Mutations in an antibody Fv against a bacterial GNAT family acetyltransferase

The target is a bacterial GNAT family acetyltransferase, or possibly one domain of it, with this sequence: MIDKEKFNVLNYVKKEEYCGSMDGMRYMLKKKEKEEGARLEVIIWPEPLCYAKTEEAKKQRREFDFTSEGVFQAAEWLNQQYLDQKPLWELSKTTVTI

The site is mostly a helical stretch from Q80 to S92, where charged D84, K86 and E90 accompany hydrophobic P87, L88 and L91. Target P46, K58 and Q60 extend the surface.

The starting Fv, numbered sequentially along each chain, is: VH: EVQLVQSGAEVKKPGSSVKVSCKASGGSFRNSVFSWVRQAPGQGLEWMGGIFVLYDMTNYAQKFQGRVTITADESTSTAYMELSSLRSEDTAVYYCARAPTGQAQVFDSWGQGTLVTVSS VL: NFMLTQPHSVSESPGKTVTISCTRSSGSITNNRVYWYQQRPGSAPTTVIYRNTERPSGVPDRFSGSIDSSSNSASLTISGLKTEDEADYYCQSLGDGSPTLVFGGGTKLTVL

A model of the two together, with the target as the first chain:
């Protein structure tokens, strides 16, 4: 679980993608440029593959304001998705190749 | 809102198999988790397994591993549960339940139930 | 792996309050969310509480859920009891380190 009060990654995300995991849930925060300005995009997907090798249909995406408040909201959302979709995250850890 | 309609009651002999269907209407079939929950006469609810349609990933309770197969057919918006090697203890009402993928334990729709009777 | 233990039955008079407990046998109750289902005789279950404390649309606010980490339990509380609340109630949670859903044994609520 992310400590929302200590998840101060905005300056990092200005420069490069921030990647992490929560026990079967992988996530990325990235800057997304739009006509009306930058957005914070948060992406989650089940292990074991990295972002580049995971099929797009298996990724879940959400946008927030590209601000410190947006990062706080992203941390809250990540913790919520971890708990709400925990059967998926646990299943992805224990799935055997046929 | 999603509505689930299950196939009709069945009477089976020990050792045979049963396949129960669960047709969904409304909502996004692909953005769904379908779970199968059974209830023996006078007993509580027992989770058997489920399928994350979007990920094509199945999850089975250990008790049923090897005997249960859960599938989904997007073209007909229908989920299926097949239970093999039936025994008298498998006599139960079998429910399908649907949750959106993002809330895989929030069953927002339940089918009407399918009675499967296993008798010699 | 673990059990969710509920009282077999509870009863109370109309207008009163009842609490149905759901105690987890191993692992912390706080590691996974708790869900509550109502099943009237002859009917499929319906969800009355999700995410420990939240009510789906259409569920009266007299239904509430809570978590007590010190007793490793969840509770469903129904205030202002009505005869229509007479049903079986089940809690449900996820196994630790497991994708397996587990239901409690169920509680028959009688409204006298």
């Amino acid at each position: 679980m992310i400590d929302k009060e200590k998840f101060n990654v905005l300056n990092y995300v200005k420069k490069e993608e921030y990647c992490g995991s929560m026990d079967g849930m992988r996530y990325m925060l990235k800057k997304k440029e739009k006509e009306e300005g930058a957005r914070l995009e948060v992406i989650i997907w089940p292990e074991p593959l990295c972002y580049a090798k995971t099929e797009e249909a298996k990724k879940q995406r959400r946008e927030f304001d590209f601000t410190s408040e947006g990062v706080f909201q992203a941390a809250e959302w990540l913790n919520q998705q971890y708990l709400d979709q925990k059967p998926l995250w646990e299943l992805s850890k224990t799935t055997v190749t046929i | 809102e999603v509505q689930l309609v299950q196939s009709g009651a069945e009477v089976k002999k020990p050792g045979s198999s049963v396949k129960v269907s669960c047709k969904a209407s409304g909502g996004s079939f692909r953005n769904s988790v379908f779970s199968w929950v059974r209830q023996a006469p006078g007993q509580g609810l027992e989770w058997m397994g489920g399928i994350f349609v979007l990920y094509d990933m199945t999850n089975y309770a250990q008790k049923f591993q090897g005997r249960v197969t859960i599938t989904a057919d997007e073209s007909t918006s229908t989920a299926y549960m097949e239970l093999s090697s039936l025994r008298s203890e498998d006599t139960a009402v079998y429910y399908c339940a649907r949750a959106p993928t993002g809330q895989a334990q929030v069953f927002d729709s339940w089918g009407q139930g399918t009675l499967v009777t296993v008798s010699s | 792996n673990f059990m969710l233990t509920q009282p077999h039955s509870v009863s109370e008079s109309p207008g009163k309050t009842v609490t149905i407990s759901c105690t987890r046998s191993s692992g912390s109750i706080t590691n996974n969310r708790v869900y509550w289902y109502q099943q009237r005789p002859g009917s499929a279950p319906t969800t009355v509480i999700y995410r420990n404390t939240e009510r789906p649309s259409g569920v009266p606010d007299r239904f509430s859920g809570s978590i007590d980490s010190s007793s490793n339990s969840a509770s469903l509380t129904i205030s202002g009891l009505k005869t229509e609340d007479e049903a079986d109630y089940y809690c449900q949670s996820l196994g630790d380190g497991s994708p397996t859903l587990v239901f409690g044994g169920g509680t028959k609520l009688t409204v006298l």

Heavy-chain CDR-H2 covers the hydrophobic patch, while the light chain meets the charges. Structures and binding changes alike come from a computational model, and none is measured. Each round mutates the running best, and residues without a chain label are the target's.

Round 1 is heavy-chain N59→S + light-chain R51→F, with essentially no predicted change in affinity. Serine lies against L91 as asparagine did, and phenylalanine keeps touching D84 but gives up the salt bridge. That bridge seems dispensable in this pairing. The start remains the running best.

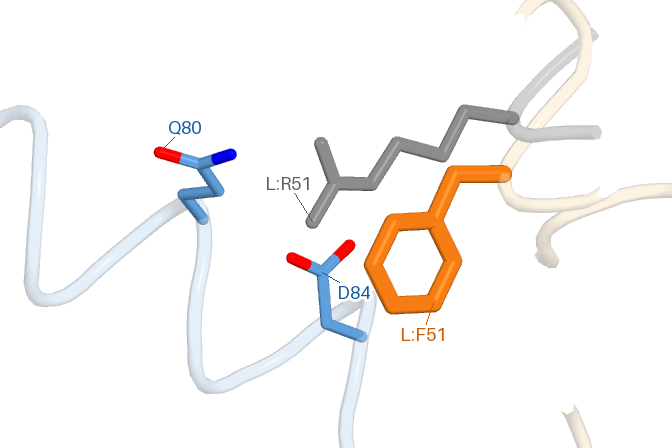
Light-chain R51→F beside Q80 and D84, with the old side chain gray, the new one orange and target residues blue. Throughout, dashed lines are the polar contacts of just the one model drawn; the discussion ignores those that don't recur across predictions.

In round 2, I read heavy-chain G102→T as a predicted gain for binding. Glycine only grazes Q81, D84 and Q85, whereas threonine rests against Q85, although light-chain N32 loses its packing on K86. The side chain may add surface or restrain CDR-H3. It is carried forward.

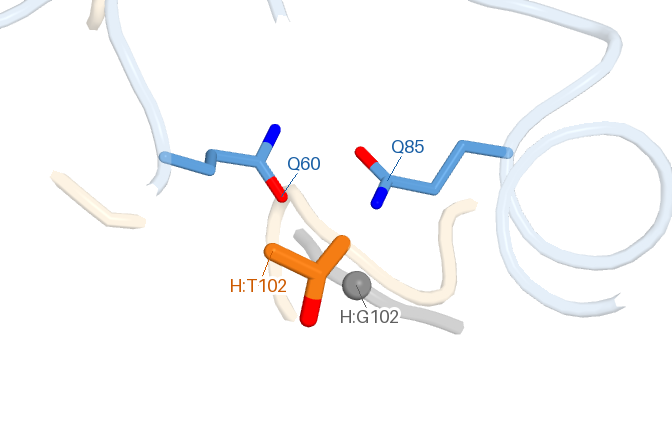
Heavy-chain G102→T beside target Q60 and Q85.

Round 3 tries heavy-chain Q103→L + light-chain G95→P, and the computed verdict is beneficial. Leucine packs against D84, which glutamine hardly reached, while neither glycine nor proline makes steady target contact. Proline could stiffen CDR-L3, so I cannot assign the credit. Both mutations are kept.

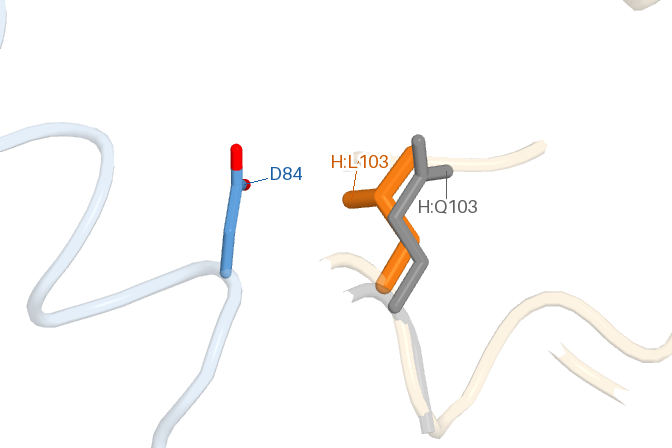
Heavy-chain Q103→L beside target D84.

In round 4, light-chain R33→G is predicted to make the Fv stick less tightly. Removing the arginine costs a salt bridge to D84 and packing against L83, probably the main damage. Several other contacts loosen, and new ones from heavy-chain A104 to D84 and P87 do not compensate. Arginine stays.

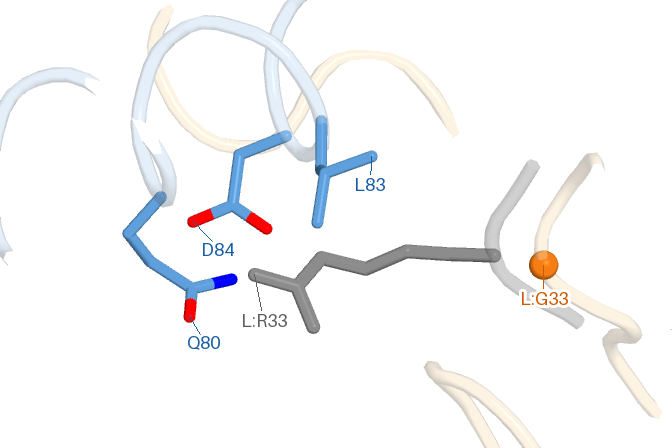
Light-chain R33→G beside target Q80, L83 and D84.

In round 5, heavy-chain T102→G + light-chain N32→G comes out far behind the running best in modelled affinity. The first mutation undoes round 2 and its Q85 packing, and the second removes a hydrogen bond to K86. Both plausibly contribute, and two glycines may also slacken the loops. Neither is kept.

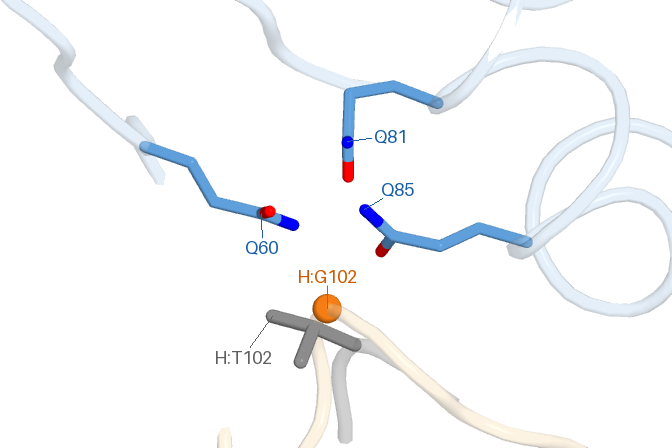
Heavy-chain T102→G beside target Q60, Q81 and Q85.

In round 6, heavy-chain Y55→R + light-chain P99→I badly underperforms the running best in predicted binding. Tyrosine had packed against P46, K58 and L88 and hydrogen-bonded to Q60 and the K58 backbone, while proline lay against E90 and L91. The variant cannot be placed reliably, so its contacts are unknown. I suspect that a positive charge near K58 is a poor substitute for the ring, but either mutation could be responsible. Both are dropped.

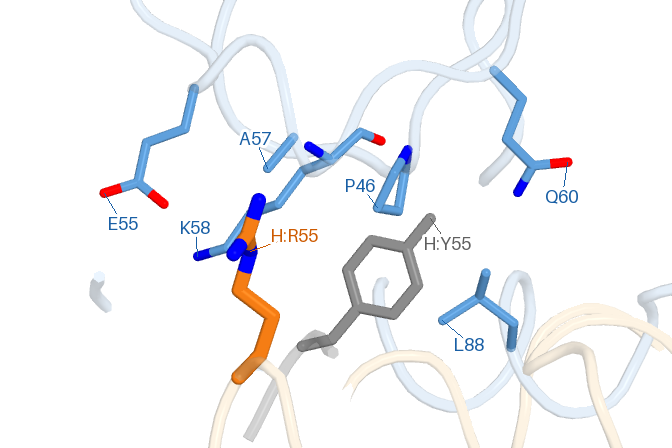
Heavy-chain Y55→R, laid onto the earlier design's pose, near target P46, K58, Q60 and L88.

Round 7 is light-chain P99→Q, and the predicted outcome is a loss of affinity. Glutamine still touches E90 and L91, so the local contacts do not explain it, though light-chain R51 loses its packing on D84. Proline may hold CDR-L3 in a useful shape, which would also fit round 6. It stays.

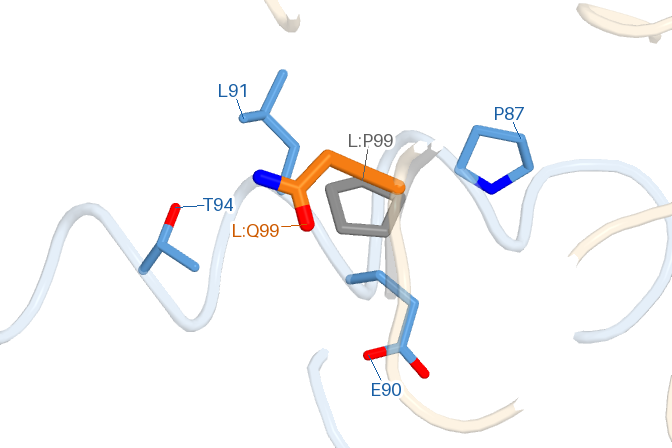
Light-chain P99→Q beside target P87, E90 and L91.

In round 8, I see heavy-chain T101→F + light-chain L94→D as a non-event for predicted binding. Threonine skimmed Q85, whereas phenylalanine reaches Q60. Aspartate keeps leucine's contact with P87 but not with K86, and that lysine exchanges its hydrogen bond to light-chain N32 for a salt bridge to light-chain D96. Gains and losses may cancel, and the running best stands.

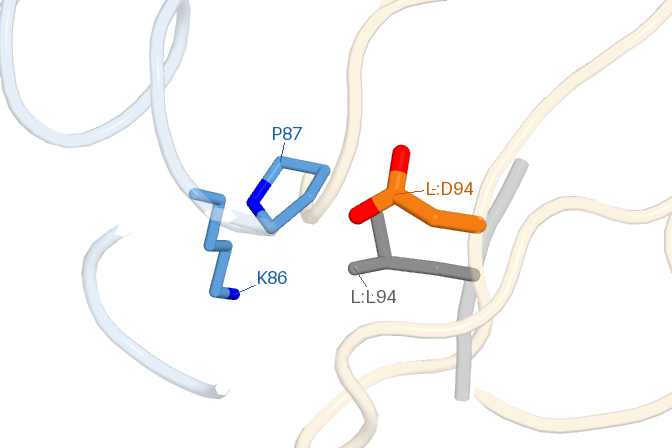
Light-chain L94→D beside target K86 and P87.

Round 9 tries heavy-chain T101→L + heavy-chain V106→N, which the computation judges beneficial. Leucine gains packing on Q60, while neither valine nor asparagine holds a steady target contact. Heavy-chain A104 gains a backbone-to-backbone hydrogen bond with D84, heavy-chain L54 shifts from A57 to K58, and heavy-chain T102 eases off Q85. CDR-H3 appears to reseat, through either mutation or both. The pair is carried forward.

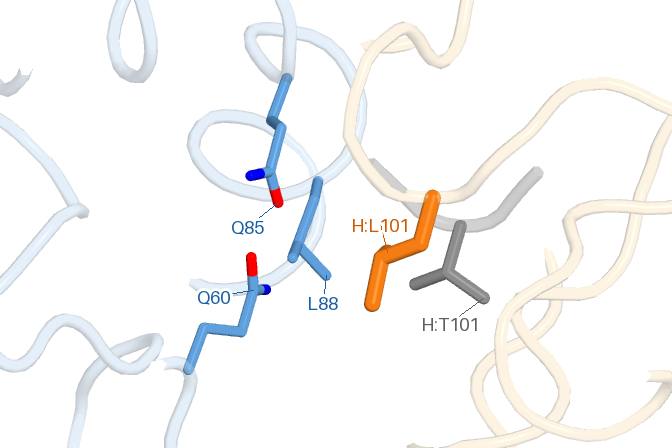
Heavy-chain T101→L beside target Q60, Q85 and L88.

In round 10, heavy-chain M57→L + heavy-chain T58→I is expected to leave the Fv sticking much as before. Leucine retains methionine's contacts with L91 and T95 but loses S92, and isoleucine, like threonine, merely brushes L91. Another aliphatic side chain apparently covers this patch adequately. Neither mutation is adopted.

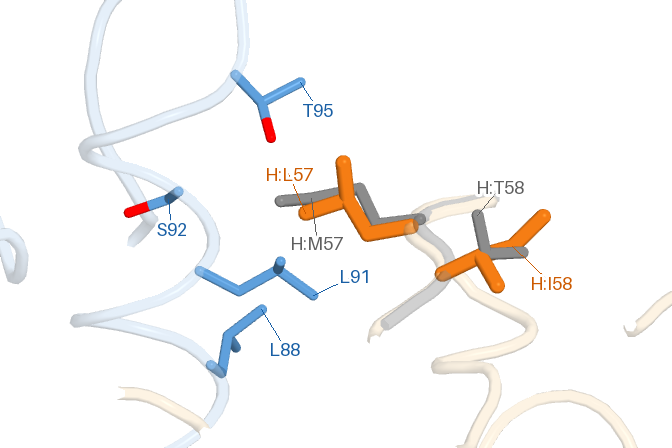
Heavy-chain M57→L + heavy-chain T58→I beside target L88, L91, S92 and T95.

In round 11, heavy-chain L101→H + light-chain G97→A comes out about even in modelled affinity. Histidine loses leucine's packing on Q60, and alanine, like glycine, scarcely meets E90. Heavy-chain Y55 and A104 lose their hydrogen bonds, perhaps offset by new packing elsewhere on A57, D84 and Q85. The running best is unchanged.

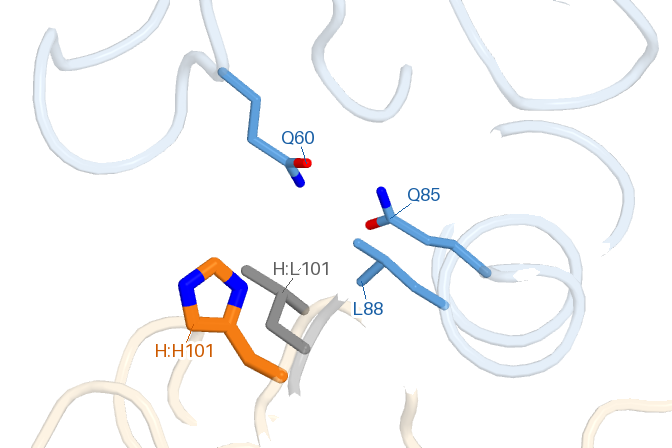
Heavy-chain L101→H beside target Q60, Q85 and L88.

In round 12, heavy-chain T102→Y parallels the running best in predicted binding. Threonine by now only skirts the surface around Q81, D84 and Q85, and tyrosine does likewise. Having a side chain here may matter more than any particular contact. Threonine stays.

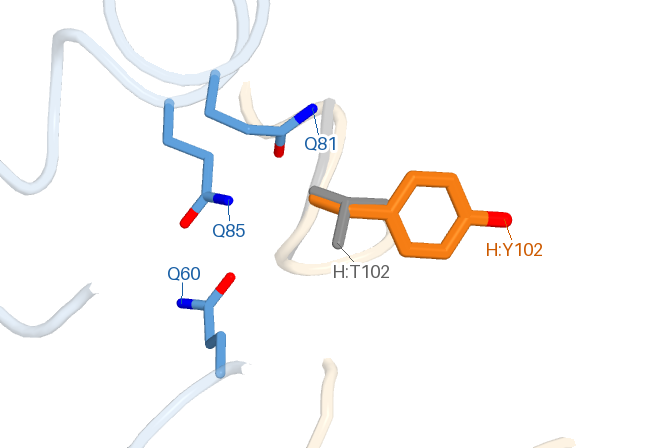
Heavy-chain T102→Y beside target Q60, Q81 and Q85.

Round 13 is heavy-chain L101→S + light-chain S98→K, with no appreciable change in predicted affinity. The new serine gives up Q60, and lysine forms no salt bridge with nearby E90. Heavy-chain Y55 again loses its hydrogen bonds while packing returns at D84 and Q85. Together with round 11, this suggests that neither those bonds nor the leucine is essential. The pair is set aside.

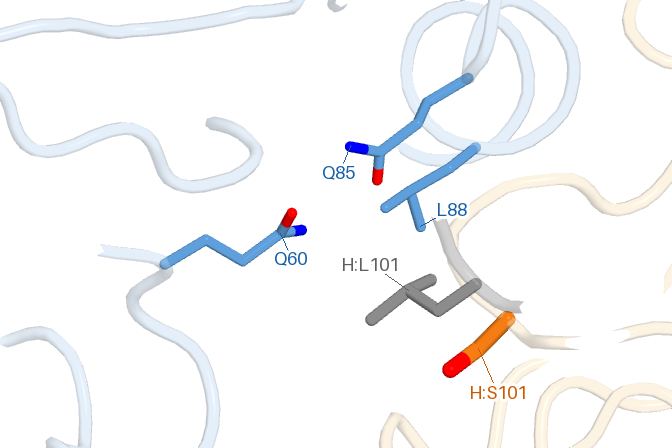
Heavy-chain L101→S beside target Q60, Q85 and L88.

In round 14, heavy-chain M57→W + light-chain R51→H reads to me as a predicted loss for binding. Tryptophan adds P46 and L88 to methionine's contacts, while histidine replaces the D84 salt bridge with a hydrogen bond and packing. Since round 1 tolerates losing that bridge, I suspect the bulky indole, although it is not tested alone. Both are dropped.

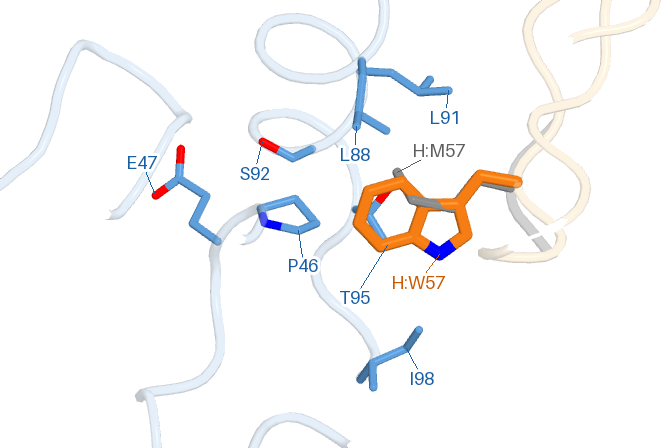
Heavy-chain M57→W beside target P46, L88, L91, S92 and T95.

Round 15 tries heavy-chain L54→F + heavy-chain L103→R, and the computed verdict is detrimental. Phenylalanine spreads from K58 onto A57 and Q60, but arginine loses leucine's packing against D84 and makes no salt bridge. That aspartate already pairs with two light-chain arginines, so a third may be unwelcome, though the ring could also be at fault. Neither is kept.

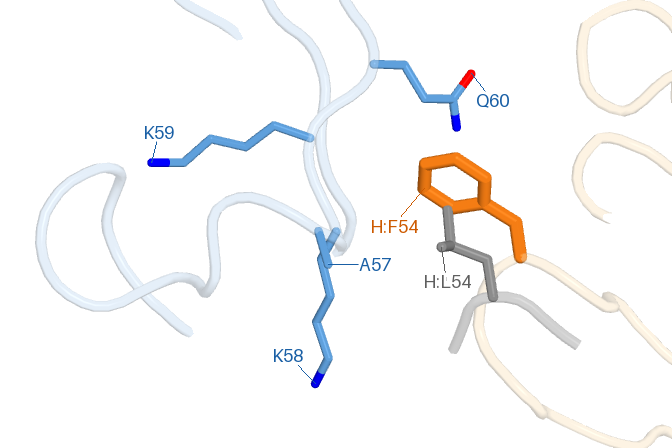
Heavy-chain L54→F beside target A57, K58, K59 and Q60.

In round 16, heavy-chain V53→I + heavy-chain Q105→L is predicted to leave the Fv holding on about as tightly. Neither valine nor isoleucine steadily engages the target, and leucine sits against P87 as glutamine did, so the amide seems unnecessary. A hydrogen bond appears at Q81 and another disappears at K86. The running best stands.

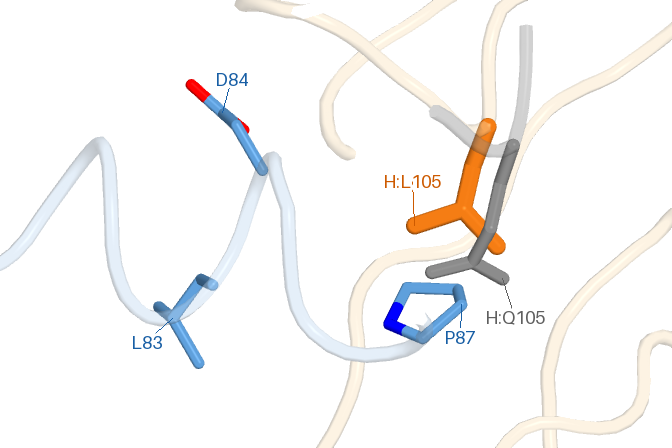
Heavy-chain Q105→L beside target L83, D84 and P87.

In round 17, heavy-chain A104→R comes out far behind in modelled affinity. Alanine nestles against P87 while its backbone hydrogen-bonds to that of D84. Arginine loses both interactions and hardly reaches D84, most likely because it is too large for such a close approach. Alanine stays.

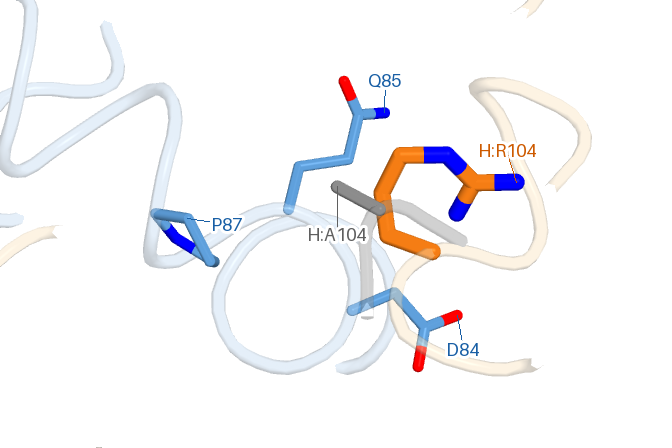
Heavy-chain A104→R beside target D84, Q85 and P87.

The overall best is the round 9 design, predicted to bind far better than the start, with a confidently modelled interface. It carries heavy-chain T101→L + G102→T + Q103→L + V106→N and light-chain G95→P, giving: VH: EVQLVQSGAEVKKPGSSVKVSCKASGGSFRNSVFSWVRQAPGQGLEWMGGIFVLYDMTNYAQKFQGRVTITADESTSTAYMELSSLRSEDTAVYYCARAPLTLAQNFDSWGQGTLVTVSS VL: NFMLTQPHSVSESPGKTVTISCTRSSGSITNNRVYWYQQRPGSAPTTVIYRNTERPSGVPDRFSGSIDSSSNSASLTISGLKTEDEADYYCQSLPDGSPTLVFGGGTKLTVL

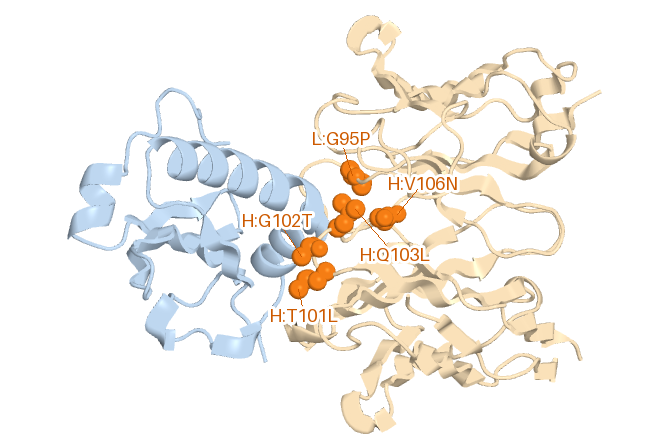
The final complex, with the target pale blue, the Fv pale orange and side chains that differ from the start as orange spheres.

The predictions favor a binder that covers P87, L88 and L91 with hydrophobic side chains while making polar contacts to D84 and K86. The cover comes from aromatic heavy-chain F52 (never varied) and Y55, methionine or leucine at heavy-chain 57, and light-chain P99. At D84 they favor light-chain R33 for the salt bridge, a small residue at heavy-chain 104 to let the backbones meet, and probably leucine at heavy-chain 103. K86 appears to want a polar partner such as light-chain N32, whereas heavy-chain 101 and 105 tolerate variety.

They argue against glycine at heavy-chain 102 or light-chain 33, arginine at heavy-chain 104, and replacing light-chain P99. On the weaker evidence of paired mutations, they also disfavor arginine at heavy-chain 55 or 103 and tryptophan at heavy-chain 57, where touching more of the target does not ensure better predicted binding.